The target is a stress-response A/B barrel domain-containing protein from Sphingobacteriales.

Target sequence: MLLKNTFVHHVHFWLKDKADKQLLIDGLNTLLPIPHIREIHIGVPAETFRSVVDRSYDVSLLLLFDSPEAQEAYQVDPTHVLFADNWAKPLCSKVVVSDSVNI

Starting minibinder: MSEEELRREALERAAEVVEEGRRRGEELEVVSFEKVRTVVRDEDGRYVKASGFMAVLESPRRVIVLDAVEAEGEVGVLRYMMRKQ

Predicted structure:
Amino acid sequence: MLLKNTFVHHVHFWLKDKADKQLLIDGLNTLLPIPHIREIHIGVPAETFRSVVDRSYDVSLLLLFDSPEAQEAYQVDPTHVLFADNWAKPLCSKVVVSDSVNI
Amino acid sequence: MSEEELRREALERAAEVVEEGRRRGEELEVVSFEKVRTVVRDEDGRYVKASGFMAVLESPRRVIVLDAVEAEGEVGVLRYMMRKQ
């Protein structure tokens, strides 16, 4: 099924200290009550090993929103701001965001 | 501070915020209350791990996130955040 009316917010996290993976995941779980999120996936690199597969990140977050406006509302939501300040910034050495909309 | 004492403190602070809102005609509701581990800054700006409780309060006008967390051996921090819709 081709997704319609979808803004995809896809984030990859690299940890400063790999021992903190569960702490980062705990922080990601605090995002669940945010009402603007249509769908959420929290993951780790799959067991796929082709040369084009980037397995270097520690944790991934995929969020679906109904519109760019919903994603903007998520960005300023106090729960998300707290996540950014009290989990992402202190725990991660690198964060990469890929935002896309359906064709 | 024991986990039970920290839980009680967090609930009391959330209740205080709900009551203050009621006095001003705002119906704040606790929509989430969870045990949390997080990272906060100490007075030197260094990150330290902390644990405790986080409450999310909502009204039609805003979201408030409160935490009562204790750094390992230290007192926690309460926060306010406001969201406009």

All structures here are computed rather than measured, so every effect on binding is a prediction.

Problem. What does Tyr47Val, in the binder's second strand, do to the starting design?

Solution. Predicted binding is far weaker. Tyr47 rests against target Pro90, whereas the candidate cannot be placed reliably on the target. Valine is probably too short to replace the ring.

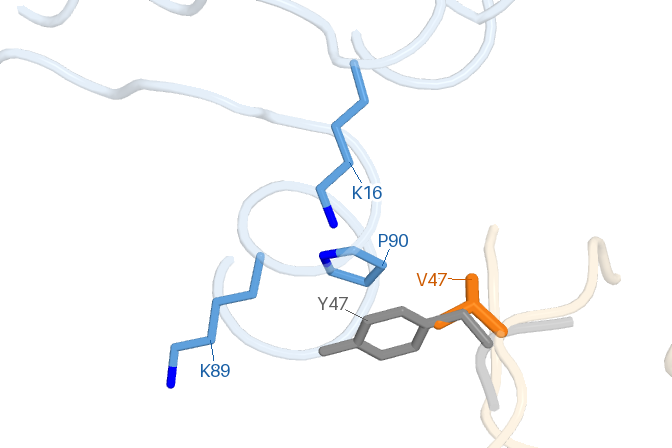
Tyr47Val near target Lys16, Lys89 and Pro90, with the old side chain gray, the new one orange and target residues blue. Dashes in these pictures mark polar contacts in a single prediction; some don't hold up in repeat predictions, and the text doesn't count them.

Problem. How does Arg37Val, in the first strand, fare?

Solution. It ranks far lower, with no dependable binding geometry. Binder Arg37 hydrogen-bonds to target Trp87 through its backbone, which valine could also do, so that contact does not explain the loss.

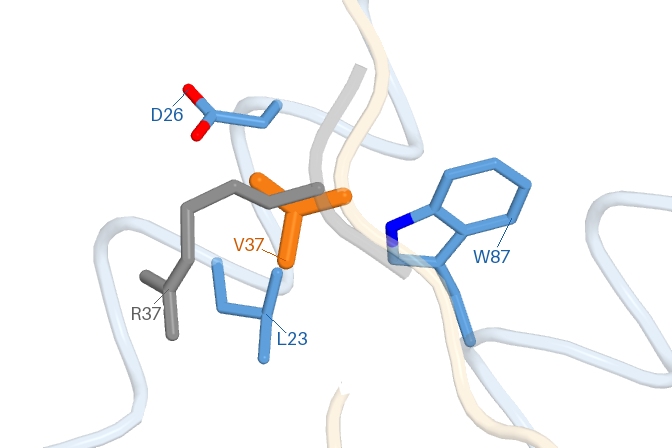
Arg37Val overlaid on the parent's pose, with target Leu23, Asp26 and Trp87.

Problem. What follows from Thr38Tyr+Tyr47Trp, in the first and second strands?

Solution. The candidate is a much poorer predicted binder, with no convincing placement. In the parent, Thr38 hydrogen-bonds to the backbone of target Asn86 and lies against Trp87, while binder Tyr47 meets target Pro90. Larger rings may not fit, though neither substitution can be blamed alone.

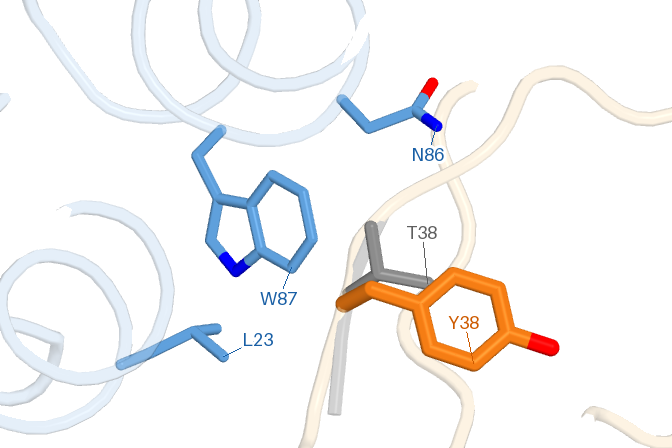
Thr38Tyr with target Leu23, Asn86 and Trp87.

Problem. Where does Arg79Ser+Met81Glu, in the fifth strand, rank?

Solution. It ranks lower. Binder Met81 loses its packing against target Leu82, and position 79 its faint contact with target Leu82 and Asn86. Binder Arg37 gains a salt bridge to target Asp26, and binder Tyr80 and Met82 meet target Leu82 and Val76, respectively, but these apparently do not compensate.

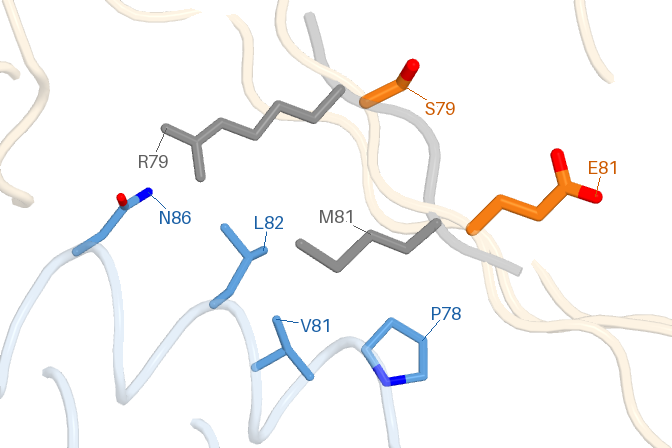
Arg79Ser+Met81Glu with target Pro78, Val81, Leu82 and Asn86.

Problem. What is the effect of Tyr47Phe, which removes a hydroxyl from the second strand?

Solution. It is predicted to weaken binding. The ring still meets target Pro90, and binder Arg37 gains contact with target Leu23. The hydroxyl seems to matter, although the contacts do not show why.

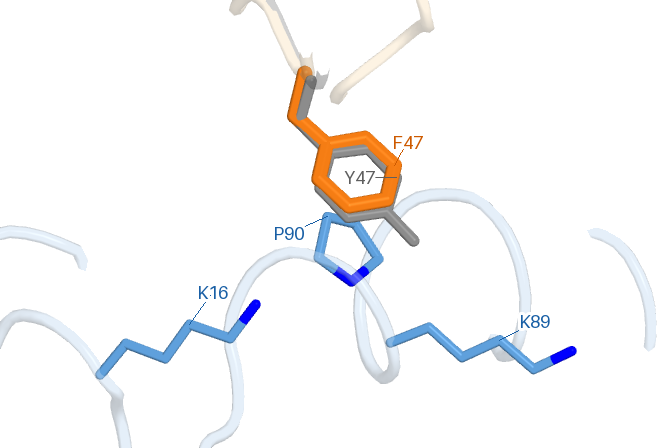
Tyr47Phe with target Lys16, Lys89 and Pro90.

Problem. How does Val39Leu+Asp67Ile, in the first and fourth strands, compare with the parent?

Solution. Predicted binding is weaker. Leu39 keeps valine's backbone pairing with target Asn86 and its packing against Pro90 and Leu91, while binder position 67 still only grazes the target. Despite some new contacts, binder Val36 and Met81 lose target Trp87 and Leu82, respectively, and binder Arg41 approaches the similarly charged target Lys89. The pair may shift the sheet unfavorably.

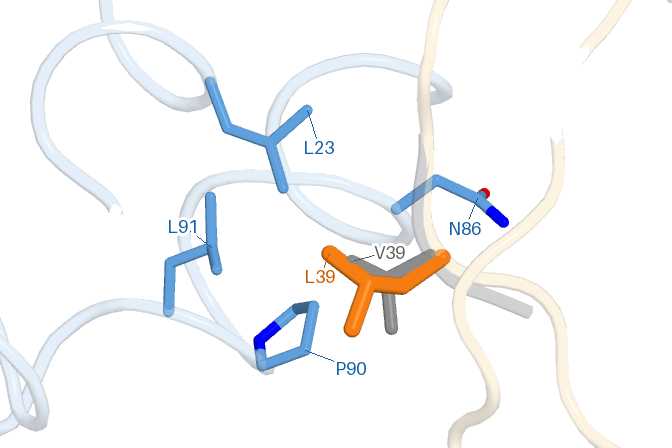
Val39Leu with target Leu23, Asn86, Pro90 and Leu91.

Problem. What happens with Arg79Leu+Met81Ser in the fifth strand?

Solution. This is a poorer predicted binder. Both positions lose touch with target Leu82, and binder Thr38 loses its hydrogen bond to target Asn86, despite new contacts from binder Arg37, Tyr80 and Met82. Both fifth-strand pairs make position 81 polar, suggesting a role for methionine, but both also replace Arg79.

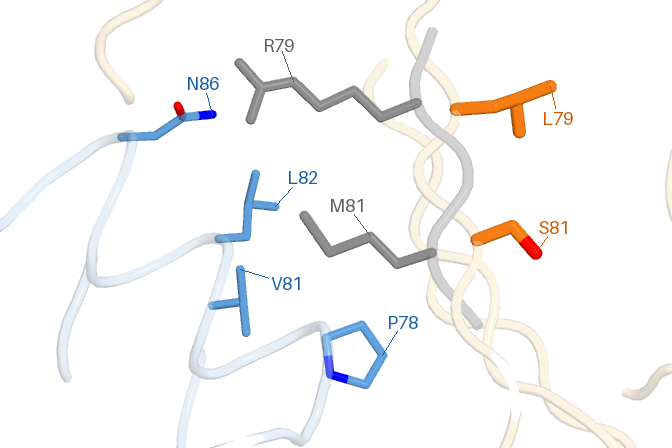
Arg79Leu+Met81Ser with target Pro78, Val81, Leu82 and Asn86.

Problem. What does the charge reversal Glu58Arg do in the third strand?

Solution. Predicted binding is stronger, and this candidate becomes the parent. Glutamate has no lasting contact, whereas arginine lies against target Pro35 and forms a salt bridge with Asp77. A long, positive side chain plausibly suits this acidic spot. Binder Arg37 also gains contact with target Leu23.

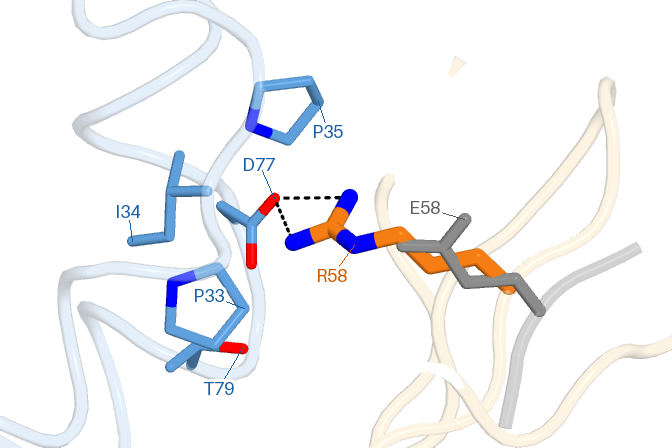
Glu58Arg with target Pro33, Ile34, Pro35, Asp77 and Thr79.

Problem. How does Asp67Glu+Arg79Glu, in the fourth and fifth strands, fare?

Solution. It ranks about level, and the parent stays. Asp67 only brushes target Leu82, while the longer glutamate packs against it and hydrogen-bonds to target Asn86. Binder position 79 remains unengaged. The cost of drawing a carboxylate out of water may offset the new contacts.

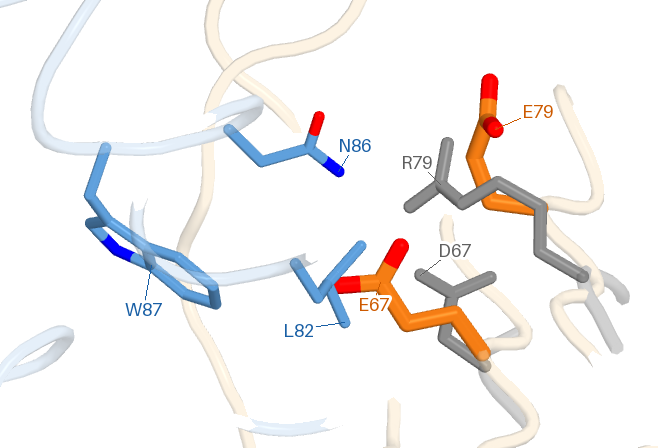
Asp67Glu+Arg79Glu with target Leu82, Asn86 and Trp87.

Problem. What follows from Val36Ala in the first strand?

Solution. Predicted binding is far weaker. Valine packs against target Trp87, and alanine does not. Binder Thr38 also loses its bond to target Asn86, and binder Met54 and Val65 lose target Leu82 and Thr79, respectively. This small hydrophobic contact may therefore help seat the whole sheet.

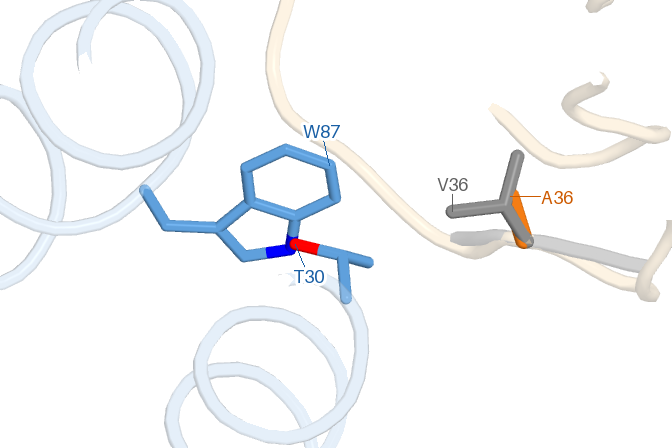
Val36Ala with target Thr30 and Trp87.

Problem. Where does Arg83Thr, in the fifth strand, rank?

Solution. Its rank is essentially unchanged, and it is not kept. Arg83 has no persistent contact in this parent. Threonine reaches target Pro78, but binder Thr38 loses its bond to target Asn86, so gain and loss may cancel.

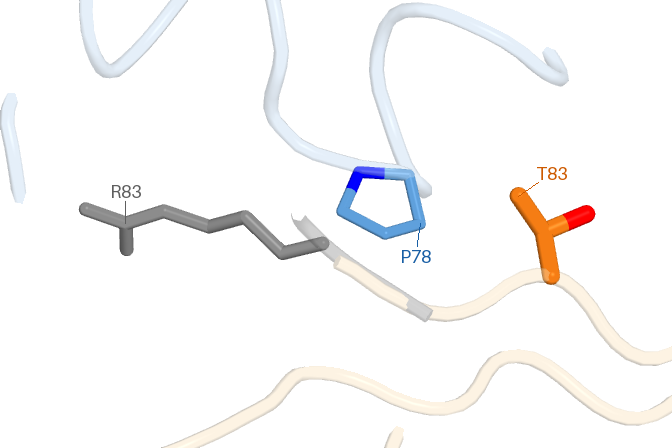
Arg83Thr with target Pro78, the parent overlaid on the candidate's pose.

Problem. What is the effect of Arg79Val alone in the fifth strand?

Solution. Predicted binding is about the same, so the parent stays. Neither side chain holds a target contact, though binder Met81 now meets target Asn86. This tolerance hints that replacing Met81 drove the earlier fifth-strand losses, albeit in a different parent.

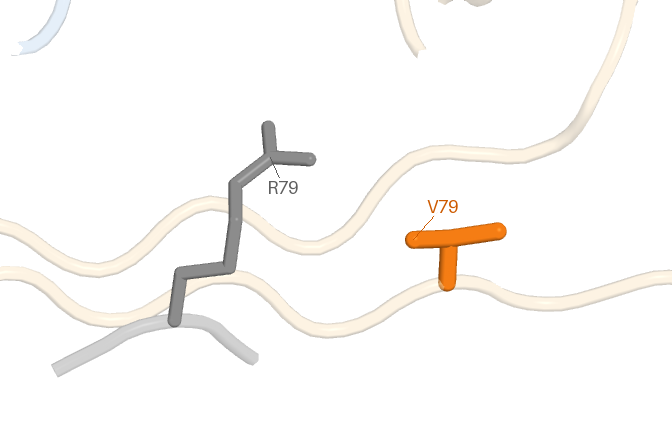
Arg79Val, the parent overlaid on the candidate's pose, with no target residue near enough to draw.

Problem. What happens with Thr38Phe+Val56Glu, in the first and third strands?

Solution. The candidate ranks far lower and has no reliable docked arrangement. Phenylalanine cannot supply threonine's side-chain hydrogen bond to target Asn86, and glutamate puts a charge where valine skims target Thr79. Either could be responsible.

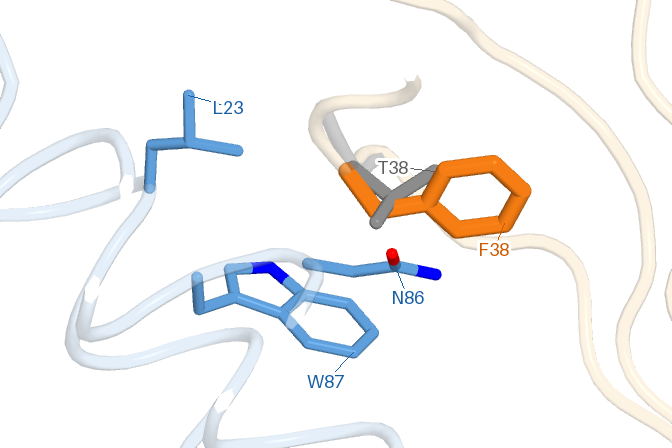
Thr38Phe with target Leu23, Asn86 and Trp87.

Problem. How does Gly21Ala+Val63Arg, in the first helix and fourth strand, compare with the parent?

Solution. It is a better predicted binder, and both substitutions carry forward. Val63 touches only target Pro78. Arginine keeps that contact, lies along target Pro35 and Asp77, forms a salt bridge with Asp77 and hydrogen-bonds to Thr79. Binder Arg58 gives up its contacts there, while binder Val65 gains target Leu82. Arg63 probably serves this patch better, but Ala21, which like the glycine has no target partner, could help by stabilizing its helix.

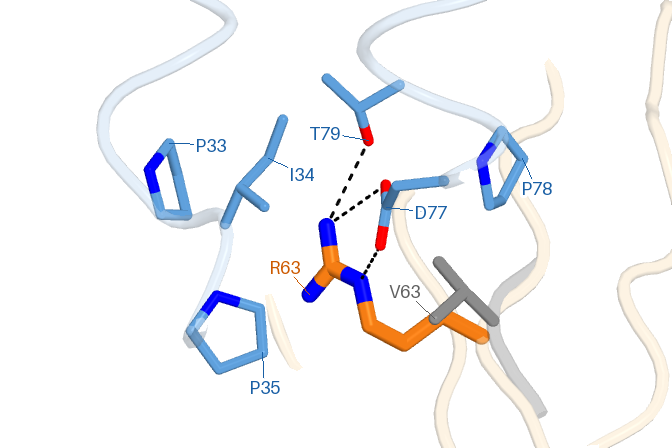
Val63Arg with target Pro35, Asp77, Pro78 and Thr79.

Problem. What does Arg41Glu+Met54Asn do in the first and third strands?

Solution. The pair is predicted to weaken binding greatly, leaving no trustworthy placement. In the parent, Arg41 has no stable contact and Met54 rests on target Thr30. Trading that packing for a shorter, polar side chain is a plausible cause, though it is not tested alone.

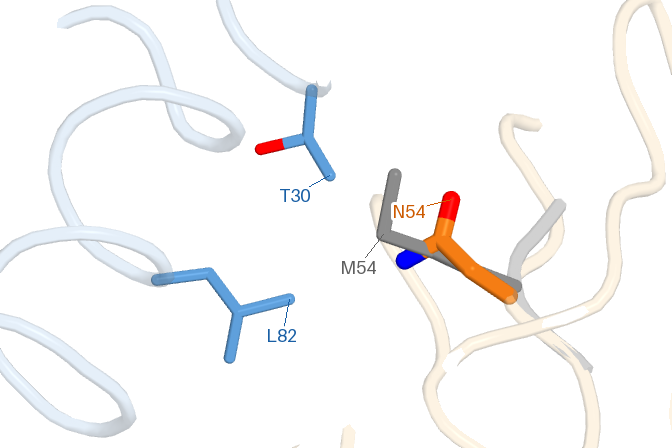
Met54Asn with target Thr30 and Leu82.

Problem. Where does Val36Ile+Asp67Ala, in the first and fourth strands, rank?

Solution. It ranks higher and becomes the parent. The contacts do not explain this: isoleucine touches target Trp87 more lightly than valine, and alanine drops aspartate's glancing contacts with target Leu82 and Asn86. Removing a charge beside a hydrophobic surface may help, but the two effects cannot be separated.

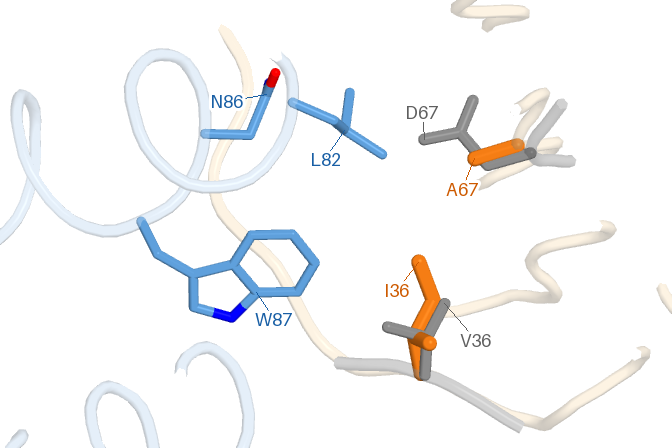
Val36Ile+Asp67Ala with target Leu82, Asn86 and Trp87.

Problem. How does Ile36Leu, in the first strand, fare?

Solution. Predicted binding is weaker, even though leucine packs more fully against target Trp87. Valine and isoleucine branch at the beta carbon and favor strands, which may explain why both leucine and alanine fall short here.

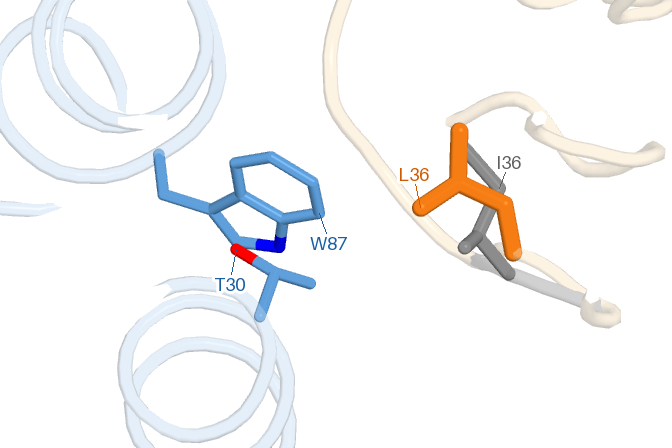
Ile36Leu with target Thr30 and Trp87.

The best design carries Gly21Ala+Val36Ile+Glu58Arg+Val63Arg+Asp67Ala, ranks far higher than the start and has a confidently modeled interface.

Final sequence: MSEEELRREALERAAEVVEEARRRGEELEVVSFEKIRTVVRDEDGRYVKASGFMAVLRSPRRRIVLAAVEAEGEVGVLRYMMRKQ

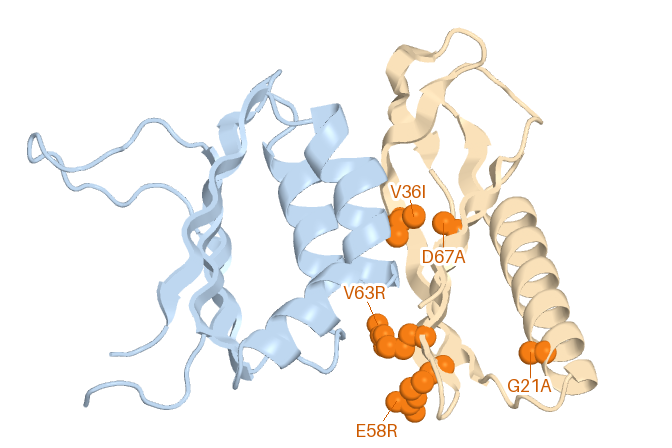
The final complex, with the target pale blue, the binder pale orange and side chains that differ from the start as orange spheres.

The predictions favor a binder whose first strand, through Arg37, Thr38 and Val39, hydrogen-bonds to target Asn86 and Trp87 and packs against Leu23, Pro90 and Leu91. They prefer a beta-branched hydrophobic residue at binder position 36 and tyrosine at 47, against target Pro90. Binder Met54 and Val65 provide nonpolar cover for target Thr30, Pro78 and Leu82. An arginine within reach of target Asp77 is favored, a role held by binder Arg63 in the best design, where binder Lys49 and Arg83 also pair with target Asp20 and Asp85, respectively.

The predictions disfavor alanine or leucine at binder position 36, valine at 37, and valine or phenylalanine at 47. On evidence from paired substitutions only, they also argue against aromatic rings at 38 and polar replacements for Met54 or Met81. Extra contacts alone do not ensure stronger predicted binding.